Student: The target is a ribonuclease H-like protein from Marmota flaviventris: MLDIIQGTRLDLTDIPLTIRDADLYTDGSSYVRDGIRYAGAAVVTGQKEVIWSQALPRGSSAQKAEIIAVTQALRWAKGKRVNIYTDSNYAFATAHVHGQIYKQRGLLTSDGKTIKNKQEILELLEAIWLPDKLAIIHWPGHRKDDSPQTQGNNLADQTARKIAL

The starting binder is this nanobody: QVQLQESGGGLVQAGGSLRLSCAASGSISRFFWTGWYRQAPGKQRELLASIFSSGTKLYADSVKDRFTISRDNAKNTVYLQINSLKPEDTAVYYCNSLEMRGGRILGDYWGQGTQVTVSS

Computed backbone of the complex, before any changes:
Amino acid sequence: MLDIIQGTRLDLTDIPLTIRDADLYTDGSSYVRDGIRYAGAAVVTGQKEVIWSQALPRGSSAQKAEIIAVTQALRWAKGKRVNIYTDSNYAFATAHVHGQIYKQRGLLTSDGKTIKNKQEILELLEAIWLPDKLAIIHWPGHRKDDSPQTQGNNLADQTARKIAL
Amino acid sequence: QVQLQESGGGLVQAGGSLRLSCAASGSISRFFWTGWYRQAPGKQRELLASIFSSGTKLYADSVKDRFTISRDNAKNTVYLQINSLKPEDTAVYYCNSLEMRGGRILGDYWGQGTQVTVSS
């Protein structure tokens, strides 16, 4: 009975892995230009390679874009040991805490109370299982230092903003 | 089973400050996440601030310039410093701590709340 639930991955952490195959940086962007809301999402590597980017439907929120970017990083990392960096408080807290709270309360599977970005959160929680080892780390945005994390976060931001059109 | 107890609430004039405490009956190093909420009469419970095991702190936009979350592992206590208080901050304040493993909630602990009342 309880053994069905033991499929939960035990190595999810918010502390960077020392032994890993890649560092990934994610960002989502949503902004208004000439009365139109553009949105985009991107995933880049620590070697400054854009491994995924996409324009999202017009009107998409920044929060939706941020969740999608993390989900795509997880999908790319299938079978890998990875650190995934985000500057999104929303995506970070959803992946680690609030997604599990919603799941525990049945808010992701029933026609009860509707939560914001329900489909995107469902996909995120499914994708979390794809990497072999996983850290999802919050890195504050808009930093000016020369660290690899800041460089990766800035590139993800630039890419997400550009692809949004 | 871990018990959480909030304290530090009370009556304060607008512009004042309080430090709320969330004391745990055991080691807080076992918690992945602790959040401070408030609930005013007739309103929904609102997450204000949280602290992760990594030390990462997140704040609601409504309070990010006035509230500070911190923790003291030696005292097994998480604090919420609430400054520049307004009558709109009047509410019962709750702490919630989660014990998590692999993204799964193993323990979900709430305190009983502490009342904060801000007068003009």
């Amino acid at each position: 009975m309880l053994d069905i639930i033991q499929g939960t991955r035990l190595d999810l952490t918010d502390i960077p892995l020392t032994i890993r195959d890649a560092d990934l940086y994610t960002d989502g962007s949503s902004y208004v230009r000439d009365g139109i809301r553009y949105a985009g999402a991107a995933v880049v590597t620590g070697q400054k390679e854009v491994i995924w980017s996409q324009a999202l439907p017009r009107g998409s929120s920044a929060q939706k874009a941020e969740i999608i970017a993390v989900t795509q990083a997880l999908r790319w990392a299938k079978g890998k040991r990875v650190n995934i960096y985000t500057d999104s408080n929303y995506a970070f807290a959803t992946a680690h805490v609030h997604g599990q709270i919603y799941k525990q309360r049945g808010l992701l599977t029933s026609d009860g109370k509707t939560i914001k970005n329900k489909q995107e959160i469902l996909e995120l929680l499914e994708a979390i299982w794809l990497p072999d080892k996983l850290a999802i780390i919050h890195w504050p945005g808009h930093r000016k230092d020369d660290s690899p994390q800041t460089q990766g976060n800035n590139l993800a931001d630039q890419t997400a903003r550009k692809i949004a059109l | 089973q871990v018990q959480l107890q909030e304290s530090g609430g009370g009556l304060v004039q607008a512009g004042g400050s309080l430090r709320l405490s969330c004391a745990a009956s055991g080691s807080i190093s076992r918690f992945f996440w602790t959040g401070w909420y408030r609930q005013a009469p007739g309103k929904q419970r609102e997450l204000l601030a949280s602290i992760f095991s990594s030390g990462t702190k997140l704040y609601a936009d409504s309070v990010k310039d006035r509230f500070t979350i911190s923790r003291d592992n030696a005292k097994n206590t998480v604090y919420l410093q609430i400054n520049s208080l307004k009558p709109e901050d009047t509410a019962v304040y709750y702490c919630n701590s989660l014990e998590m493993r692999g993204g799964r909630i193993l323990g979900d602990y709430w305190g009983q709340g502490t009342q904060v009342t801000v007068s003009s």

Tutor: All structures and effects of substitutions here are computed predictions, not measurements.

Student: The binder's F52, in CDR2, rests against the target's F92, A93 and V97. Relative to the starting baseline, would F52R be expected to raise or lower binding?

Tutor: Lower it, most likely, and by a lot. The mutant has no reliable predicted placement. Arginine probably suits this nonpolar patch of helix poorly, since burying a charge is costly.

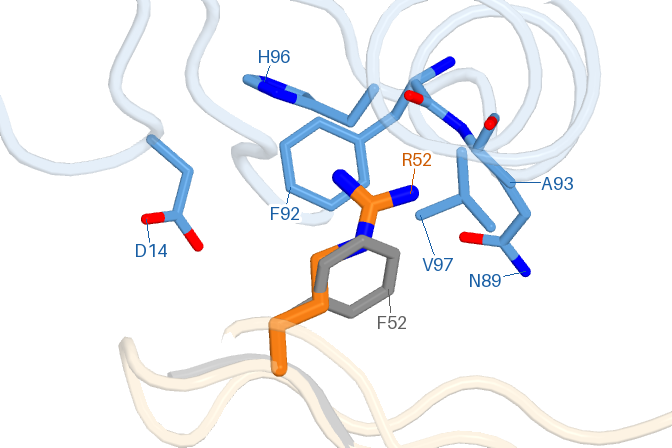
F52R is overlaid on the baseline pose near target F92, A93 and V97, with the old side chain gray, the new one orange and target residues blue. Throughout, dashed lines are the polar contacts of just the one model drawn; some don't hold up in repeat predictions, and the text doesn't count them.

Student: In CDR3, I105 lies against the target's Q100 and I101. In which direction is I105S predicted to shift affinity?

Tutor: Downward; predicted affinity drops sharply. The pose is too uncertain to read, but small, polar serine presumably cannot cover that surface as isoleucine does.

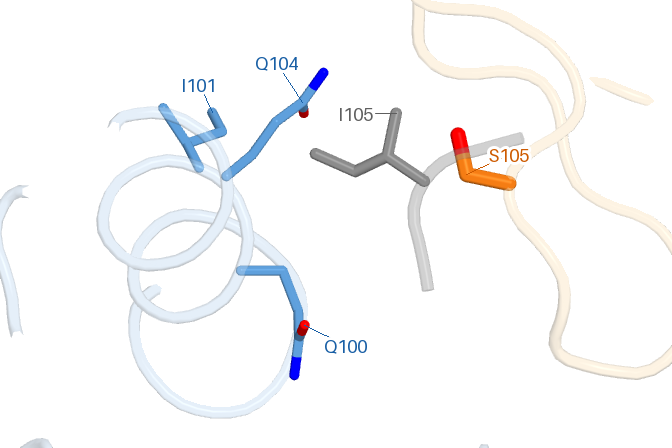
I105S is overlaid on the baseline pose beside target Q100, I101 and Q104.

Student: M100, also in CDR3, touches target V97 and Q100. Is the M100Y mutant modelled as a tighter or a looser binder than the baseline?

Tutor: Looser, by prediction, with no dependable pose. A rigid ring may fit badly where flexible methionine can adapt.

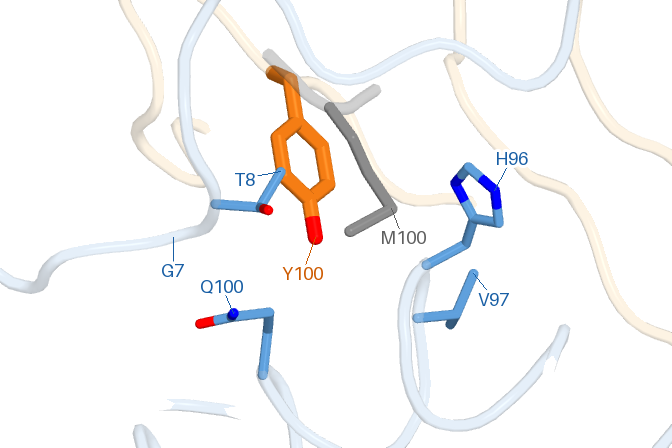
M100Y is shown with target H96, V97 and Q100.

Student: CDR1's F32 contacts target D14, H96 and V97, next to F52's patch of F92, A93 and V97. What would you expect F32N/F52S to do to binding, if anything?

Tutor: Probably weaken it greatly. No trustworthy pose emerges. Trading two rings for small polar groups likely strips away nonpolar contact around V97, though their separate costs are unknown.

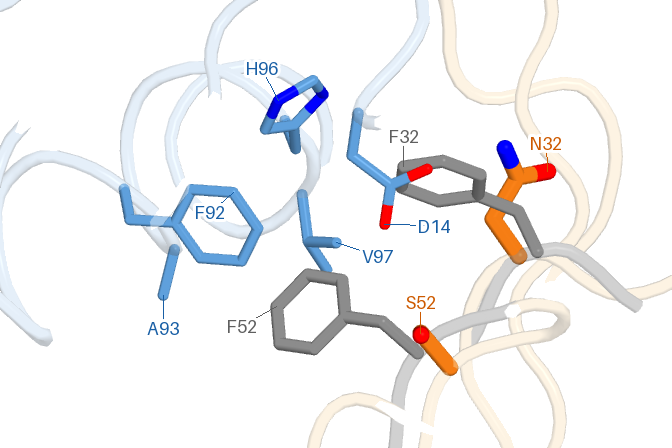
F32N/F52S is overlaid on the baseline pose near target D14, F92, A93, H96 and V97.

Student: W33 in CDR1 sits against target V97 and H98. Would W33Y be expected to raise or lower binding?

Tutor: Raise it, most likely, and substantially, so this becomes the baseline. Tyrosine keeps V97 but lets go of H98. Elsewhere, binder S54 adds packing and a backbone hydrogen bond to target D14, and binder L58 reaches target H138, while CDR3's G103 and I105 lose interactions with target Q100. The smaller ring may let CDR2 settle closer.

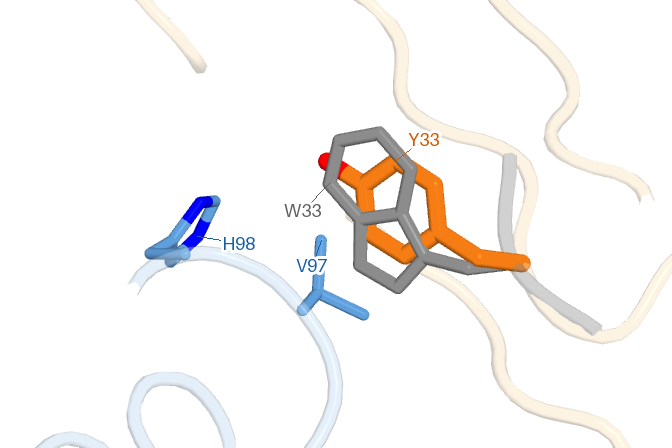
W33Y is shown beside target V97 and H98.

Student: F52 still covers target F92, A93 and V97, and CDR3's R104 now hydrogen-bonds to target T8. Which way does F52I/R104N shift predicted affinity?

Tutor: Downward; affinity likely drops steeply. Isoleucine loses A93, and asparagine bonds to the backbone of target G7. The pose shifts, costing binder F32 and S54 contacts with target D14. Losing the flat ring is a plausible cause, but either substitution could contribute.

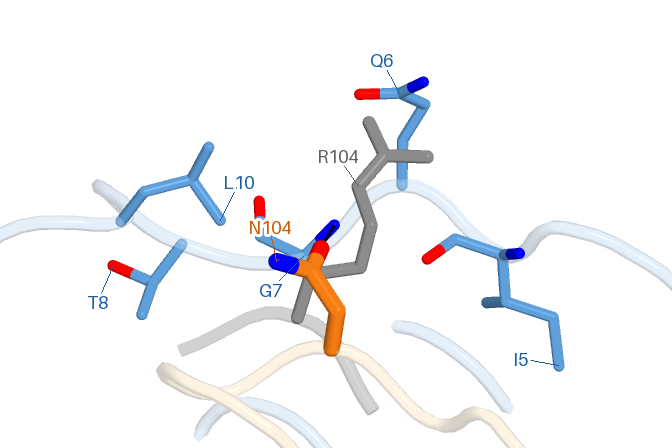
R104N is shown with target G7, T8 and L10.

Student: Binder F32 meets target D14, H96 and V97, while CDR3's R101 only grazes target T8, R9 and L10. Is F32Y/R101K predicted to be tighter or looser than the baseline?

Tutor: Looser, as modelled. Tyrosine keeps H96 and V97 and hydrogen-bonds to H96, but leaves D14, and lysine finds no stable partner. Target D14 gains a bond to binder T56 while losing contacts with binder S54. The new hydrogen bonds apparently do not repay the rearrangement, and neither substitution can be singled out.

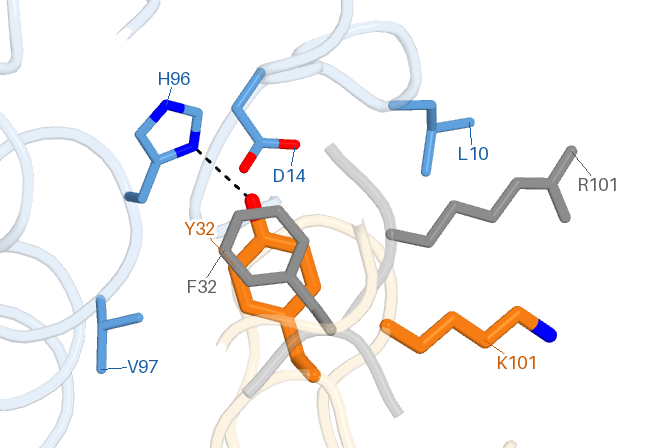
F32Y/R101K is shown with target L10, D14, H96 and V97.

Student: In CDR3, G103 just brushes target R9, L12 and Q100, and R104 bonds to target T8. What would you expect G103T/R104L to do to binding?

Tutor: Probably strengthen it, and both substitutions join the baseline. Threonine packs against all three residues that glycine brushed and hydrogen-bonds to R9's backbone, including through its own backbone. Leucine settles on target L10, although binder M100 loses target V97. The pair may fit the target's N-terminal loop more snugly, but the credit cannot be divided.

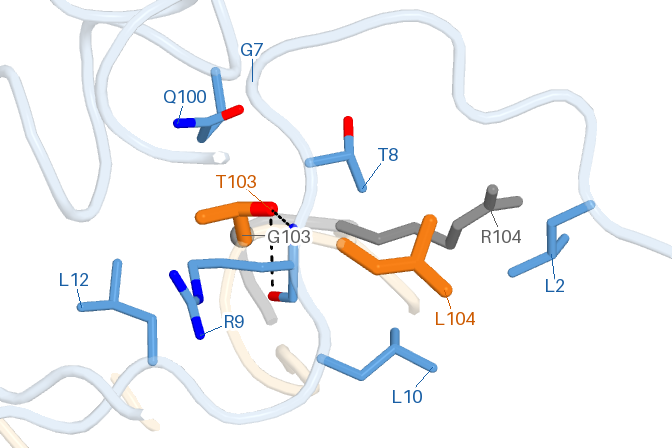
G103T/R104L is shown with target T8, R9, L10, L12 and Q100.

Student: With binder T103 holding target R9, L12 and Q100, and F52 on its helix patch, would F52V/T103H be expected to raise or lower binding?

Tutor: Lower it, most likely, by a wide margin. Valine scarcely reaches target F92 and V97. Histidine touches target L12 and I128 but lacks the bonds to R9. The mutant probably loosens its hold on helix and loop together.

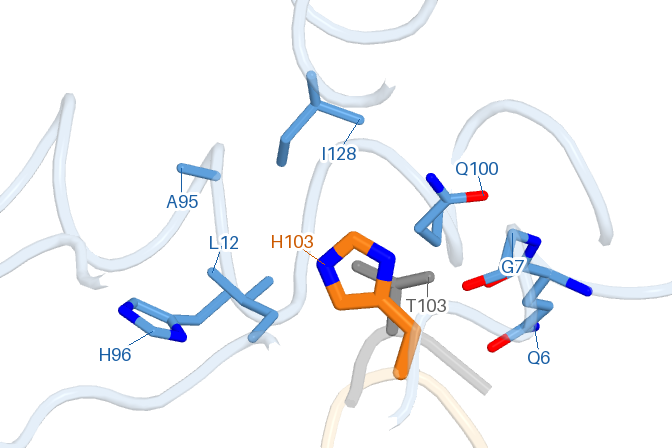
T103H is shown with target L12, Q100 and I128.

Student: Binder R101 now leans on target L10. In which direction does R101W move predicted affinity?

Tutor: Downward; affinity likely drops. Tryptophan leans on L10 too, so the contacts do not explain the loss.

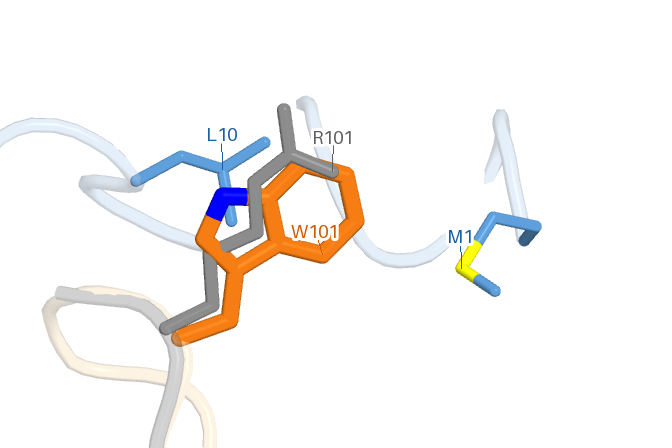
R101W is shown beside target M1 and L10.

Student: Given that binder F52 spans target F92, A93 and V97, is F52A alone expected to be tighter or looser than the baseline?

Tutor: Much looser, by prediction. Alanine retains only F92, and nearby binder L58 comes away from target F92 and H138. A methyl group presumably leaves the ring's space unfilled, so being nonpolar is not enough here.

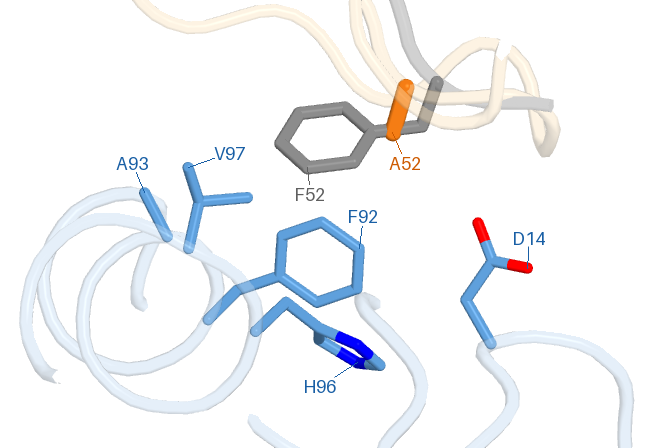
F52A is shown with target F92, A93 and V97.

Student: CDR2's Y59 makes only glancing contact with target N89, and CDR3's G102 pairs backbone to backbone with target L10. What would you expect Y59D/G102H to do to binding?

Tutor: Probably weaken it severely. Aspartate makes a backbone hydrogen bond to N89, and histidine bonds to the backbones of target L10 and L12 while touching L10 and D11. However, binder R101 and L104 both lose L10. A bulky replacement for glycine may distort CDR3, though Y59D could also be responsible.

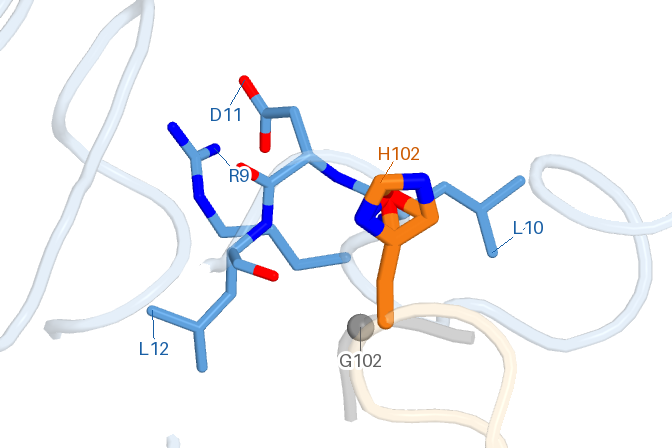
G102H is shown with target R9, L10, D11 and L12.

Student: L58 in CDR2 contacts target N89, F92 and H138. Would L58F be expected to raise or lower binding?

Tutor: Raise it, most likely, making this the baseline. Phenylalanine lies against a different set of target residues, Y90, A93 and H98. Binder Y33 gains packing and a hydrogen bond with H98, and framework K43 forms a salt bridge with target D111, although binder S54 loses its bond to target D14. The broad ring probably suits the neighboring tyrosine and histidine rings.

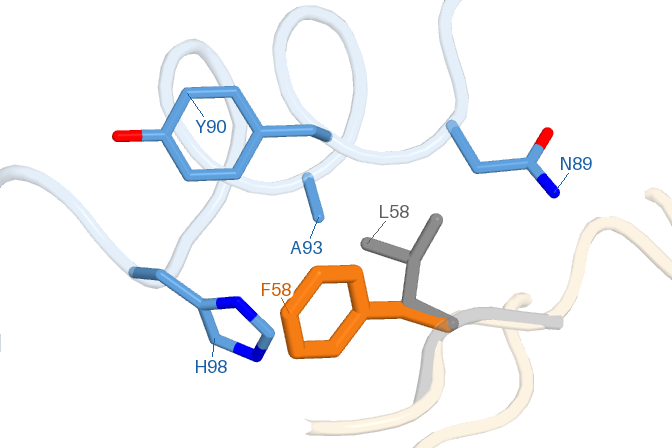
L58F is shown near target N89, Y90, A93 and H98, with the previous binder overlaid on the new pose.

Student: From that seat on target Y90, A93 and H98, which way is F58I expected to shift affinity?

Tutor: Downward; predicted affinity falls a long way. Isoleucine touches target N89 and H98 but misses Y90 and A93, and framework links to target R105, S110 and D111 disappear. Since leucine also trails phenylalanine, the ring's shape and reach seem to matter.

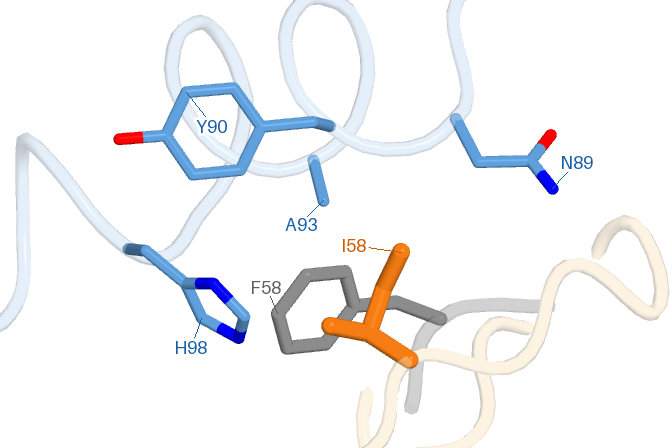
F58I is shown with target N89, Y90, A93 and H98.

Student: Binder F52 remains against target F92, A93 and V97. Is F52H predicted to be tighter or looser than the baseline?

Tutor: Far looser, as modelled. Histidine holds only F92, while binder F32 loses target D14 and framework bonds to target S110 and D111 break. Although aromatic, histidine is probably too small and polar for this patch.

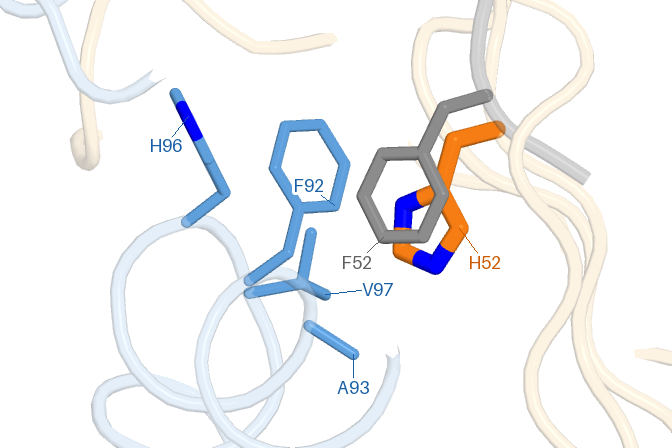
F52H is shown with target F92, A93, H96 and V97.

Student: Which design comes out best overall?

Tutor: The W33Y/L58F/G103T/R104L mutant, which has a confidently modelled interface and is predicted to bind far better than the start: QVQLQESGGGLVQAGGSLRLSCAASGSISRFFYTGWYRQAPGKQRELLASIFSSGTKFYADSVKDRFTISRDNAKNTVYLQINSLKPEDTAVYYCNSLEMRGTLILGDYWGQGTQVTVSS

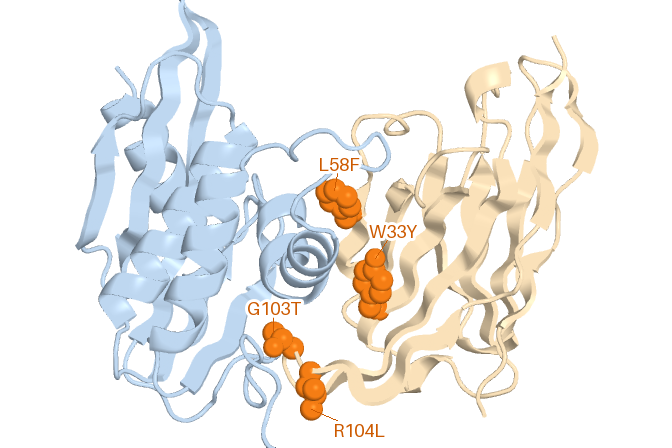
The final complex shows the target in pale blue and the binder in pale orange, with W33Y/L58F/G103T/R104L as orange spheres.

Student: What does this target want from a binder?

Tutor: The predictions favor aromatic side chains over the target's helical surface from Y90 to H98. On the binder, that means phenylalanine at 52 to cover F92, A93 and V97, phenylalanine over leucine or isoleucine at 58, and tyrosine over tryptophan at 33. F32 adjoins this cluster, though it is only changed in pairs.

They also favor a CDR3 that hydrogen-bonds to the backbone of target R9 and L10, with glycine at 102 and the threonine and leucine pair at 103 and 104. Framework K43 and D61 add salt bridges to target D111 and K116.

They disfavor replacing binder F52 with anything charged, polar or smaller, as well as tyrosine at 100, tryptophan at 101 and serine at 105. Extra hydrogen bonds appear to be a poor trade when they cost existing packing.